Antibody Fv designs against a bacterial DUF2283 domain-containing protein

Target sequence: MTIEYSKEADAIYVYFKEEFVAKSKEIEDGVVIDFDEKGQLIGIEVLDVSQRFSLSDIVNVNIENLPVEAVSK

Starting Fv, numbered sequentially along each chain: VH: EVQLLESGGGLVQPGGSLRLSCAVSGITFSKYWMNWVRQAPGKGLEWIGIIYGDGTTYYATWAKGRFTISRDNSKNTVYLQMNSLRAEDTAVYYCARINSYTGFRRRIDLWGQGTLVTVSS VL: DIQMTQSPSSVSASVGDRVTITCQSSPSISSILLSWYQQKPGKAPKLLIYEASKLQSGVPSRFSGSGSGTDFTLTISSLQPEDFATYYCGGYDIRNRGYTFGGGTKVEIK

In silico complex, binder last:
Amino acid sequence: MTIEYSKEADAIYVYFKEEFVAKSKEIEDGVVIDFDEKGQLIGIEVLDVSQRFSLSDIVNVNIENLPVEAVSK
Amino acid sequence: EVQLLESGGGLVQPGGSLRLSCAVSGITFSKYWMNWVRQAPGKGLEWIGIIYGDGTTYYATWAKGRFTISRDNSKNTVYLQMNSLRAEDTAVYYCARINSYTGFRRRIDLWGQGTLVTVSS
Amino acid sequence: DIQMTQSPSSVSASVGDRVTITCQSSPSISSILLSWYQQKPGKAPKLLIYEASKLQSGVPSRFSGSGSGTDFTLTISSLQPEDFATYYCGGYDIRNRGYTFGGGTKVEIK
Repeated sequence: MTIEYSKEADAIYVYFKEEFVAKSKEIEDGVVIDFDEKGQLIGIEVLDVSQRFSLSDIVNVNIENLPVEAVSK
Repeated sequence: EVQLLESGGGLVQPGGSLRLSCAVSGITFSKYWMNWVRQAPGKGLEWIGIIYGDGTTYYATWAKGRFTISRDNSKNTVYLQMNSLRAEDTAVYYCARINSYTGFRRRIDLWGQGTLVTVSS
Repeated sequence: DIQMTQSPSSVSASVGDRVTITCQSSPSISSILLSWYQQKPGKAPKLLIYEASKLQSGVPSRFSGSGSGTDFTLTISSLQPEDFATYYCGGYDIRNRGYTFGGGTKVEIK
């Protein structure tokens, strides 16, 4: 998963998969969900980021409770 | 390699209608976001509208109501239906592809060779 | 909606000259959405520069692009005979989900 920020576009994009976008759906003003041909989520675009979040909200990403499995010998 | 080929241009009288086609060869037509762009003789490029992979369309304000973009994914073809044609609609009409990968980077990266529409008064 | 204004509308130049073309966007456009196109008479346009400054594959290094926000520049460092053409800036209007072009700049032989 990659999160890209553009100051110039005032936007973020969350990549779940690098793939062709077959369908996009704006679920509210400035929030767009991208799907592949199978209808699977592949990306999320958020516009007007400076109006929605502080900069610290954007630059800090925490992933909690990740499953950690010891692959043992 | 992807190729775009426009057809259906020709001579039409004012008030008439014409449907242009853009045949898309290559791999995955349903993934392409397709534009129509026109250019009057000696003039600049003028964007008409776009059709997304899911068939959603957006148009330039001047084109709304007279021009309709559609696609047939089974035929790998995009159409431009033009109605109530006027002399000022005389132009070369291009279809053009926008790259449609995930992200917010978008650009027209491929053009057809164009088809001439002449609206004679 | 984003409107793009190019200047000059035409320029007369000689082989070997440095040529600079400008594109002004109102409102601003992200540099990652701004492209430059070259069109020779009787031909379709072709992509020259994308993301304001990146050369499309096969484009000579004498072409360069720069700028951000409202002001963008295409430069040809040493004009060649094959560069006499009309140049357009263009870009994707992310908010309105459409495309737009500048009015064009014709580069002519002096």

Every structure and binding outcome here is a computational prediction, and none comes from an assay.

Candidate 1. The replacement is VL S30A, in CDR-L1, where the serine rests against E8 and A9 in a helical stretch of the target. Modelled in complex with the target, the variant is seemingly a stronger binder than the starting Fv, and it becomes the working design. Alanine keeps these contacts, and the backbone of VL S31 gains a hydrogen bond to target E8, although VL R95 loses its salt bridge with target D29. A methyl group may sit more comfortably against target A9 than a hydroxyl with no partner on the target.

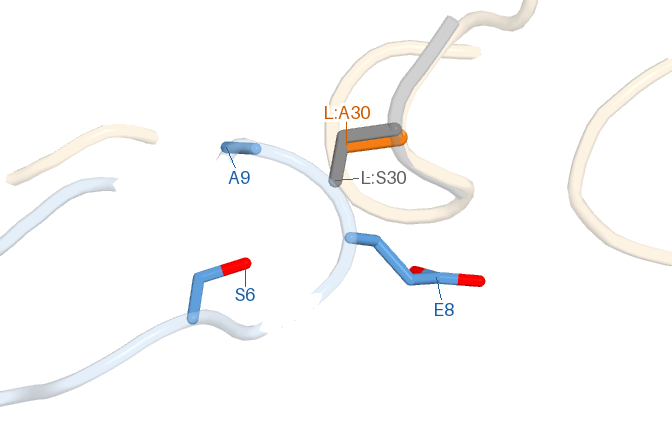
VL S30A beside target S6, E8 and A9, with the old side chain gray, the new one orange and target residues blue. Throughout, dashed lines are the polar contacts of just the one model drawn; the discussion ignores those that don't recur across predictions.

Candidate 2. VH S100D alters a CDR-H3 residue whose backbone hydrogen-bonds to the backbone of target V21. Our calculations indicate that it strongly disfavors complex formation relative to the working design. No reliable pose emerges, so new contacts cannot be assigned. A carboxylate is probably unwelcome so close to a backbone carbonyl, on a target loop that already carries E18 and E19.

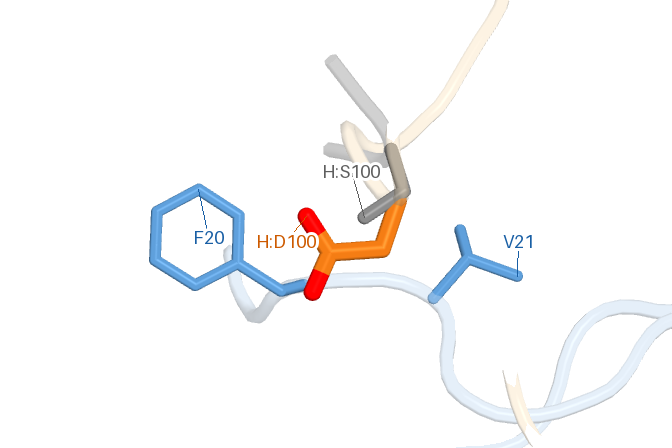
VH S100D with target F20 and V21.

Candidate 3. VH F104V replaces the CDR-H3 ring that lies across target strand residues E4, S6, A11, I12 and Y13. Carrying it, the Fv is predicted to bind far worse than the working design. Valine makes no consistent contact and the pose shifts. VH Y101 picks up target E18, but VH Y32 leaves target F20, and VH T102 loses target Y13 and its hydrogen bond to the target K17 backbone. Valine is likely too short to anchor the loop on this surface.

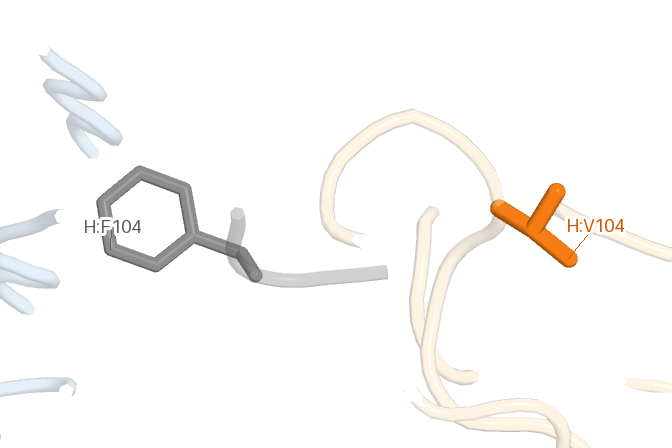
VH F104V, with the old binder laid onto the new pose and no target residue near enough to draw.

Candidate 4. VH F104D puts a small acid in place of the same ring, on the patch that includes target E4, A11 and Y13. Under this replacement, the interface is expected to become much weaker. The model finds no dependable binding arrangement. Aspartate presumably gives up the ring's nonpolar coverage while bringing negative charge near target E4 and E45.

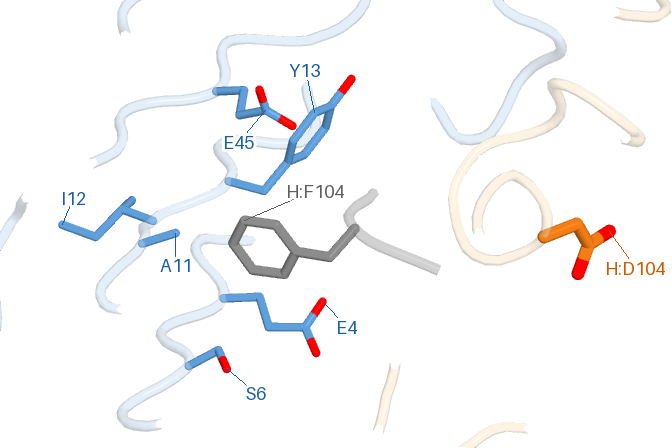
VH F104D laid onto the earlier design's pose, with target E4, S6, A11, I12, Y13 and E45.

Candidate 5. VH F104P exchanges the phenylalanine over target A11, I12 and Y13 for proline. The modelled variant is seemingly a far weaker binder than the working design, and its placement on the target is uncertain. Proline has little reach and restricts the backbone, so it may both vacate the patch and distort CDR-H3.

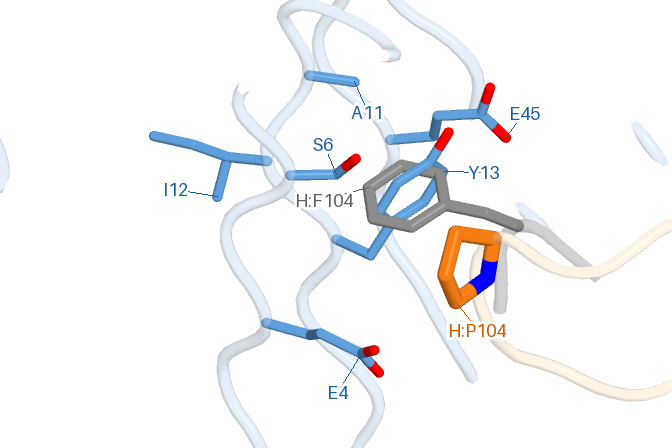
VH F104P with target E4, S6, A11, I12, Y13 and E45.

Candidate 6. VH T102I changes a CDR-H3 threonine that touches target Y13, Y15 and I42, hydrogen-bonds to the backbone of target K17 and E19, and also pairs its own backbone with E19. Our calculations indicate that it is roughly neutral toward complex formation, and the working design stays. Isoleucine keeps the packing and backbone pairing and adds contact with target E18 and E19, but the hydroxyl's bonds are gone. VH S100 and Y101 gain hydrogen bonds to target V21 and E18, respectively, while VH Y32 and W33 lose their hold on target F20 and V21. The gains and losses appear to cancel.

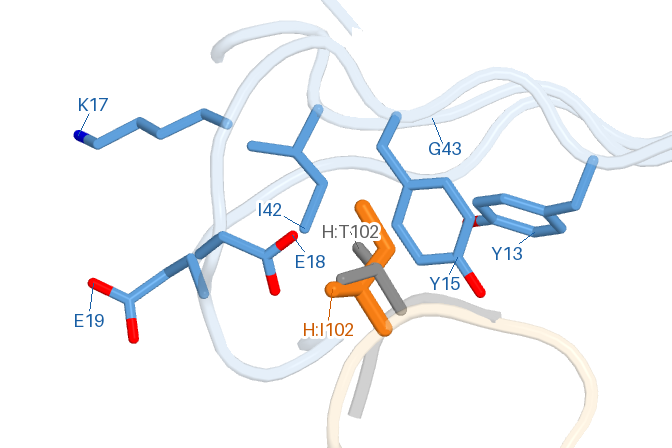
VH T102I among target Y13, Y15, K17, E18, E19 and I42.

Candidate 7. VH F104Q offers a flexible amide where the ring covers target S6, A11, I12 and Y13. With glutamine here, the Fv is predicted to bind far worse than the working design. No trustworthy complex is obtained. Glutamine is longer than aspartate and uncharged, which suggests that the missing nonpolar surface is a problem even without charge repulsion.

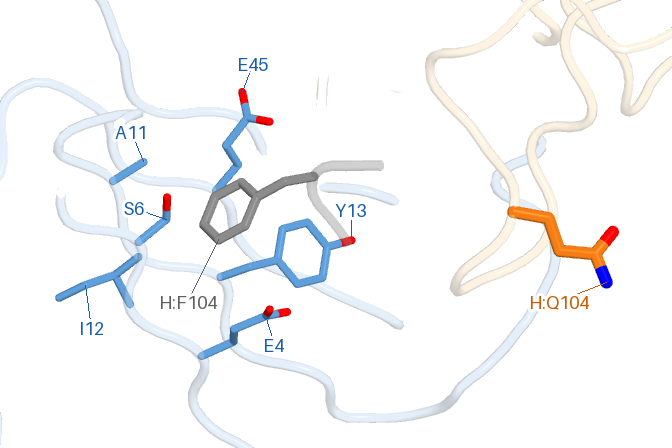
VH F104Q laid onto the earlier design's pose, with target E4, S6, A11, I12, Y13 and E45.

Candidate 8. VH F104I swaps the ring spanning target E4, S6, A11, I12 and Y13 for a branched aliphatic side chain. The interface is expected to become weaker than the working design's, though the drop is smaller than with valine. Isoleucine still reaches target A11 and Y13 but not the rest of the patch. Its extra carbon over valine probably preserves a foothold without matching the breadth of a flat ring.

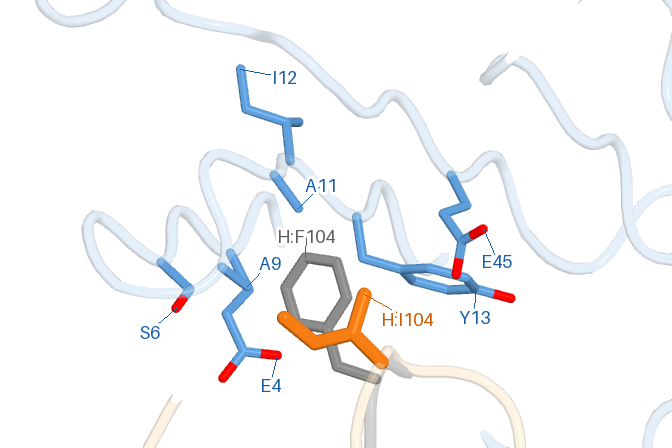
VH F104I with target E4, S6, A11, I12 and Y13.

Candidate 9. VH G103D adds a side chain to the CDR-H3 glycine between T102 and F104, which only grazes target Y13 and Y15. In the modelled complex, the variant is seemingly a much weaker binder. Its pose is too uncertain to read contacts from. The loop may have no room for a side chain here, or may need a backbone shape that glycine adopts most easily, and nearby target E4 could add repulsion.

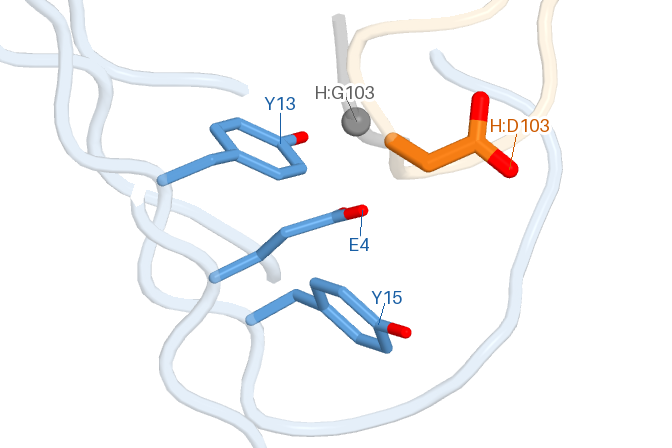
VH G103D near target E4, Y13 and Y15.

Candidate 10. VH G103L places a bulky nonpolar group at that glycine, which skims target Y13 and Y15. Our calculations indicate that it strongly disfavors complex formation. Leucine lies against target Y13 and E45, VH K31 gains a salt bridge with target E19, and the backbone of VH G53 bonds to target A22. However, the backbone pairings of VH S100 with target V21 and VH T102 with target E19 break, as does the bond from VH T102 to target K17. Accommodating leucine seems to pull CDR-H3 out of register, at a cost the new contacts do not repay.

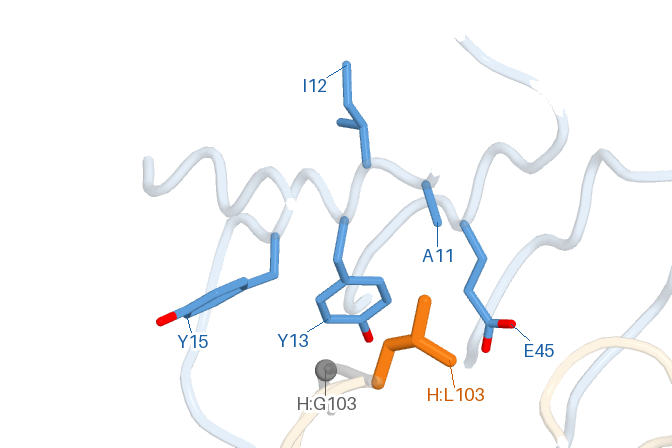
VH G103L with target A11, I12, Y13, Y15 and E45.

Candidate 11. VH G103S makes a small polar addition at the same light contact with target Y13 and Y15. Carrying it, the Fv is predicted to bind far worse than the working design. Serine forms a hydrogen bond to target E4, so the contacts alone do not explain the decline. That even a small, neutral side chain fares so poorly points to a need for glycine's compactness or backbone freedom.

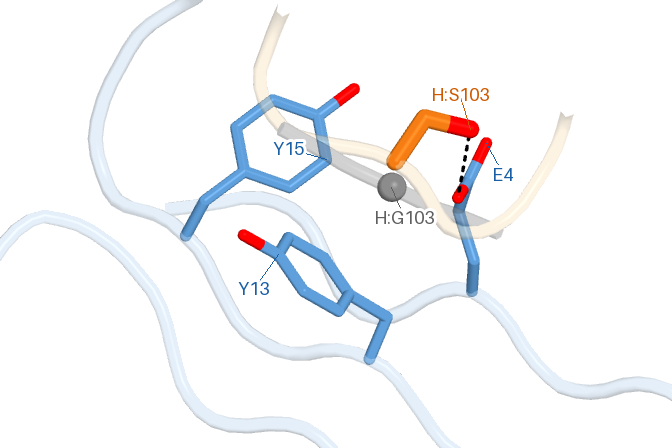
VH G103S near target E4, Y13 and Y15.

Candidate 12. VH T102Y introduces an aromatic ring where threonine meets target Y13, Y15 and I42 and bonds to the backbone of target K17 and E19. Under this replacement, the interface is expected to become weaker. Tyrosine keeps target Y13, Y15 and the E19 backbone pairing and adds E18, but loses I42 and the threonine hydroxyl's bonds. VH S100 and Y101 gain contacts with the target loop, while VL I94 leaves target E45. Since isoleucine tolerates losing the hydroxyl, the likelier problem is a ring that fits poorly toward target I42.

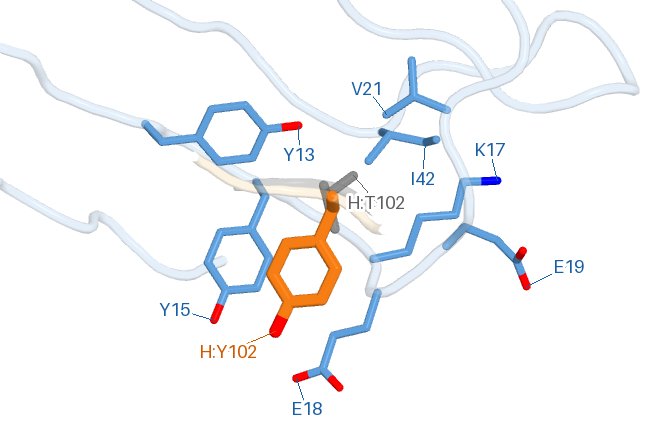
VH T102Y among target Y13, Y15, K17, E18, E19 and I42.

Candidate 13. VH K31Y changes a CDR-H1 lysine that leans on target F20. Modelled with the target, the variant is seemingly no different as a binder, and the working design is kept. Tyrosine retains target F20 and adds both packing and a hydrogen bond with target E37. These contacts may be exposed enough that they merely replace interactions with water.

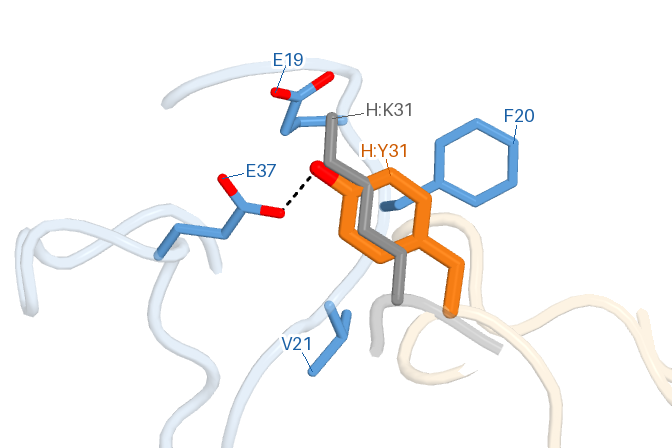
VH K31Y with target E19, F20, V21 and E37.

Candidate 14. VL R97A shortens a CDR-L3 arginine that forms a salt bridge with target E45. Our calculations indicate that it strongly disfavors complex formation. The Fv no longer settles into a credible pose. Alanine can neither reach nor balance that acid, so the arginine's charge, length or both probably help position the Fv on this acidic surface.

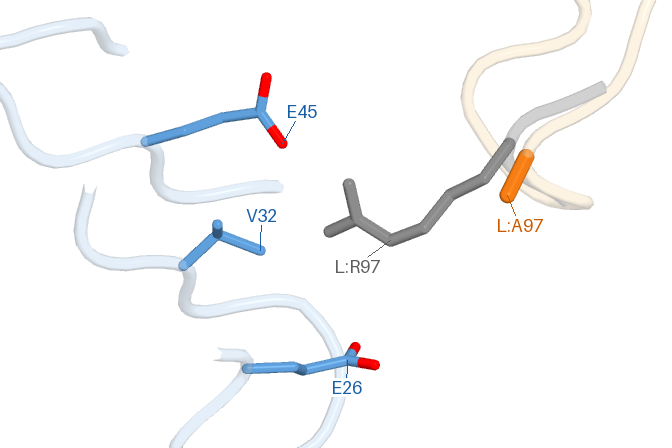
VL R97A laid onto the earlier design's pose, with target E26, V32 and E45.

Candidate 15. VH S100N revisits the serine whose backbone pairs with target V21. Carrying it, the Fv is predicted to bind better than the working design, and it takes over that role with VL S30A retained. Asparagine preserves the pairing and adds a side-chain hydrogen bond to the target V21 backbone. The contrast with the similarly shaped aspartate suggests why: a neutral amide can donate a hydrogen bond, whereas a carboxylate cannot and brings a charge.

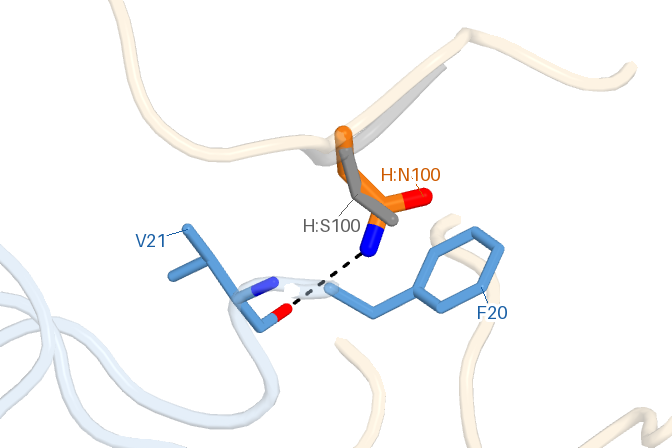
VH S100N with target F20 and V21.

Candidate 16. VH F104W enlarges the ring that covers target E4, S6, A11, I12 and Y13. The interface is expected to become weaker than that of the new working design. Tryptophan touches the same residues, the VH G103 backbone gains a hydrogen bond to target Y13, and VL R95 picks up target D29 and L47. These contacts do not account for the loss, though the larger ring may fit the patch with some strain.

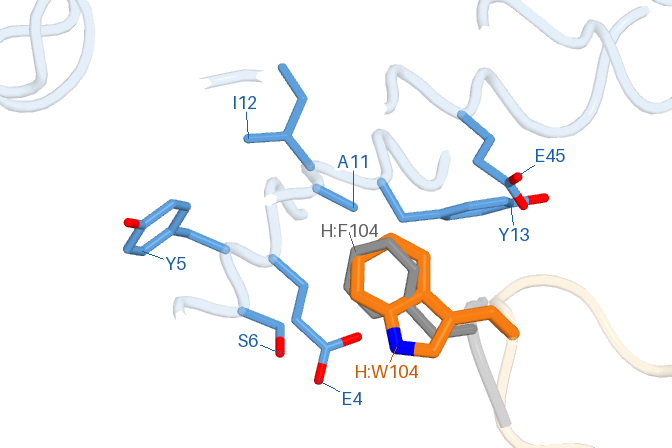
VH F104W with target E4, S6, A11, I12, Y13 and E45.

Candidate 17. VH G103V puts a branched side chain on the glycine that now brushes target Y13, Y15 and E45. The modelled variant is seemingly a far weaker binder than the working design. Valine contacts target Y13 and E45, and VH R106 gains salt bridges with target D34 and E45. Meanwhile, VH T102 loses target I42 and its side-chain bonds to the backbone of target K17 and E19. As with leucine, a side chain here appears to unseat the neighboring threonine.

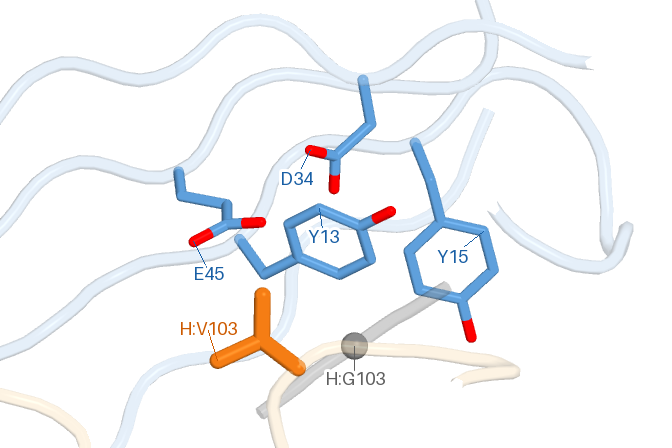
VH G103V with target Y13, Y15, D34 and E45.

Candidate 18. VH K31R keeps the positive charge of the lysine lying against target F20. Our calculations indicate that it is about neutral toward complex formation, so it is not carried forward. Arginine holds target F20 and reaches target E37, forming a salt bridge. As with tyrosine, engaging this acid brings no clear predicted benefit, perhaps because water competes for it.

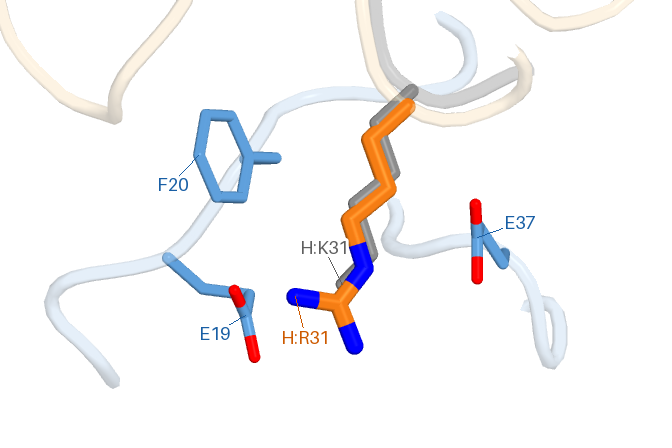
VH K31R with target E19, F20 and E37.

The best design overall is candidate 15, which combines VL S30A and VH S100N. It is predicted to bind far better than the starting Fv, with moderate confidence in the modelled interface.

Final Fv: VH: EVQLLESGGGLVQPGGSLRLSCAVSGITFSKYWMNWVRQAPGKGLEWIGIIYGDGTTYYATWAKGRFTISRDNSKNTVYLQMNSLRAEDTAVYYCARINNYTGFRRRIDLWGQGTLVTVSS VL: DIQMTQSPSSVSASVGDRVTITCQSSPSIASILLSWYQQKPGKAPKLLIYEASKLQSGVPSRFSGSGSGTDFTLTISSLQPEDFATYYCGGYDIRNRGYTFGGGTKVEIK

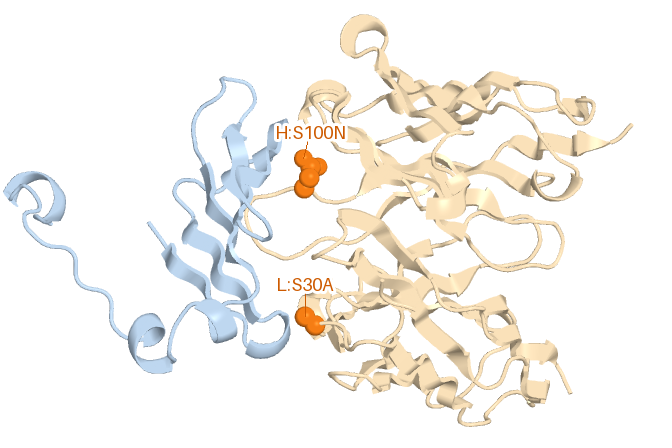
The whole final complex, with the target pale blue, the binder pale orange and the side chains that differ from the start as orange spheres.

The predictions favor a binder whose CDR-H3 pairs with the target backbone at E19 and V21 while covering the strand surface around target Y13. VH 100 does best with asparagine, a neutral donor to the target V21 backbone. VH 102 suits a compact branched residue, threonine or isoleucine, that reaches target Y13, Y15 and I42. VH 103 needs glycine, and VH 104 favors phenylalanine, with isoleucine and tryptophan falling short and the smaller or polar replacements falling much further.

Around this core, the models favor alanine at VL 30 against target E8 and A9, and keeping arginine at VL 97, which lies against target V32 in the final model. VH R105 and VL R95 pair with target E4 and D48, VH Y32 and W33 hold target F20 and V21, and VL I94 meets target E45 and L47, although none of these positions is varied here. VH 31 accepts lysine, arginine or tyrosine about equally.

The predictions argue against aspartate at VH 100, 103 or 104, a large ring at VH 102, and any of the tested side chains at VH 103, even when it brings new contacts. Added contacts are no guarantee of a predicted gain, least of all when they loosen the hold of CDR-H3 on the target backbone.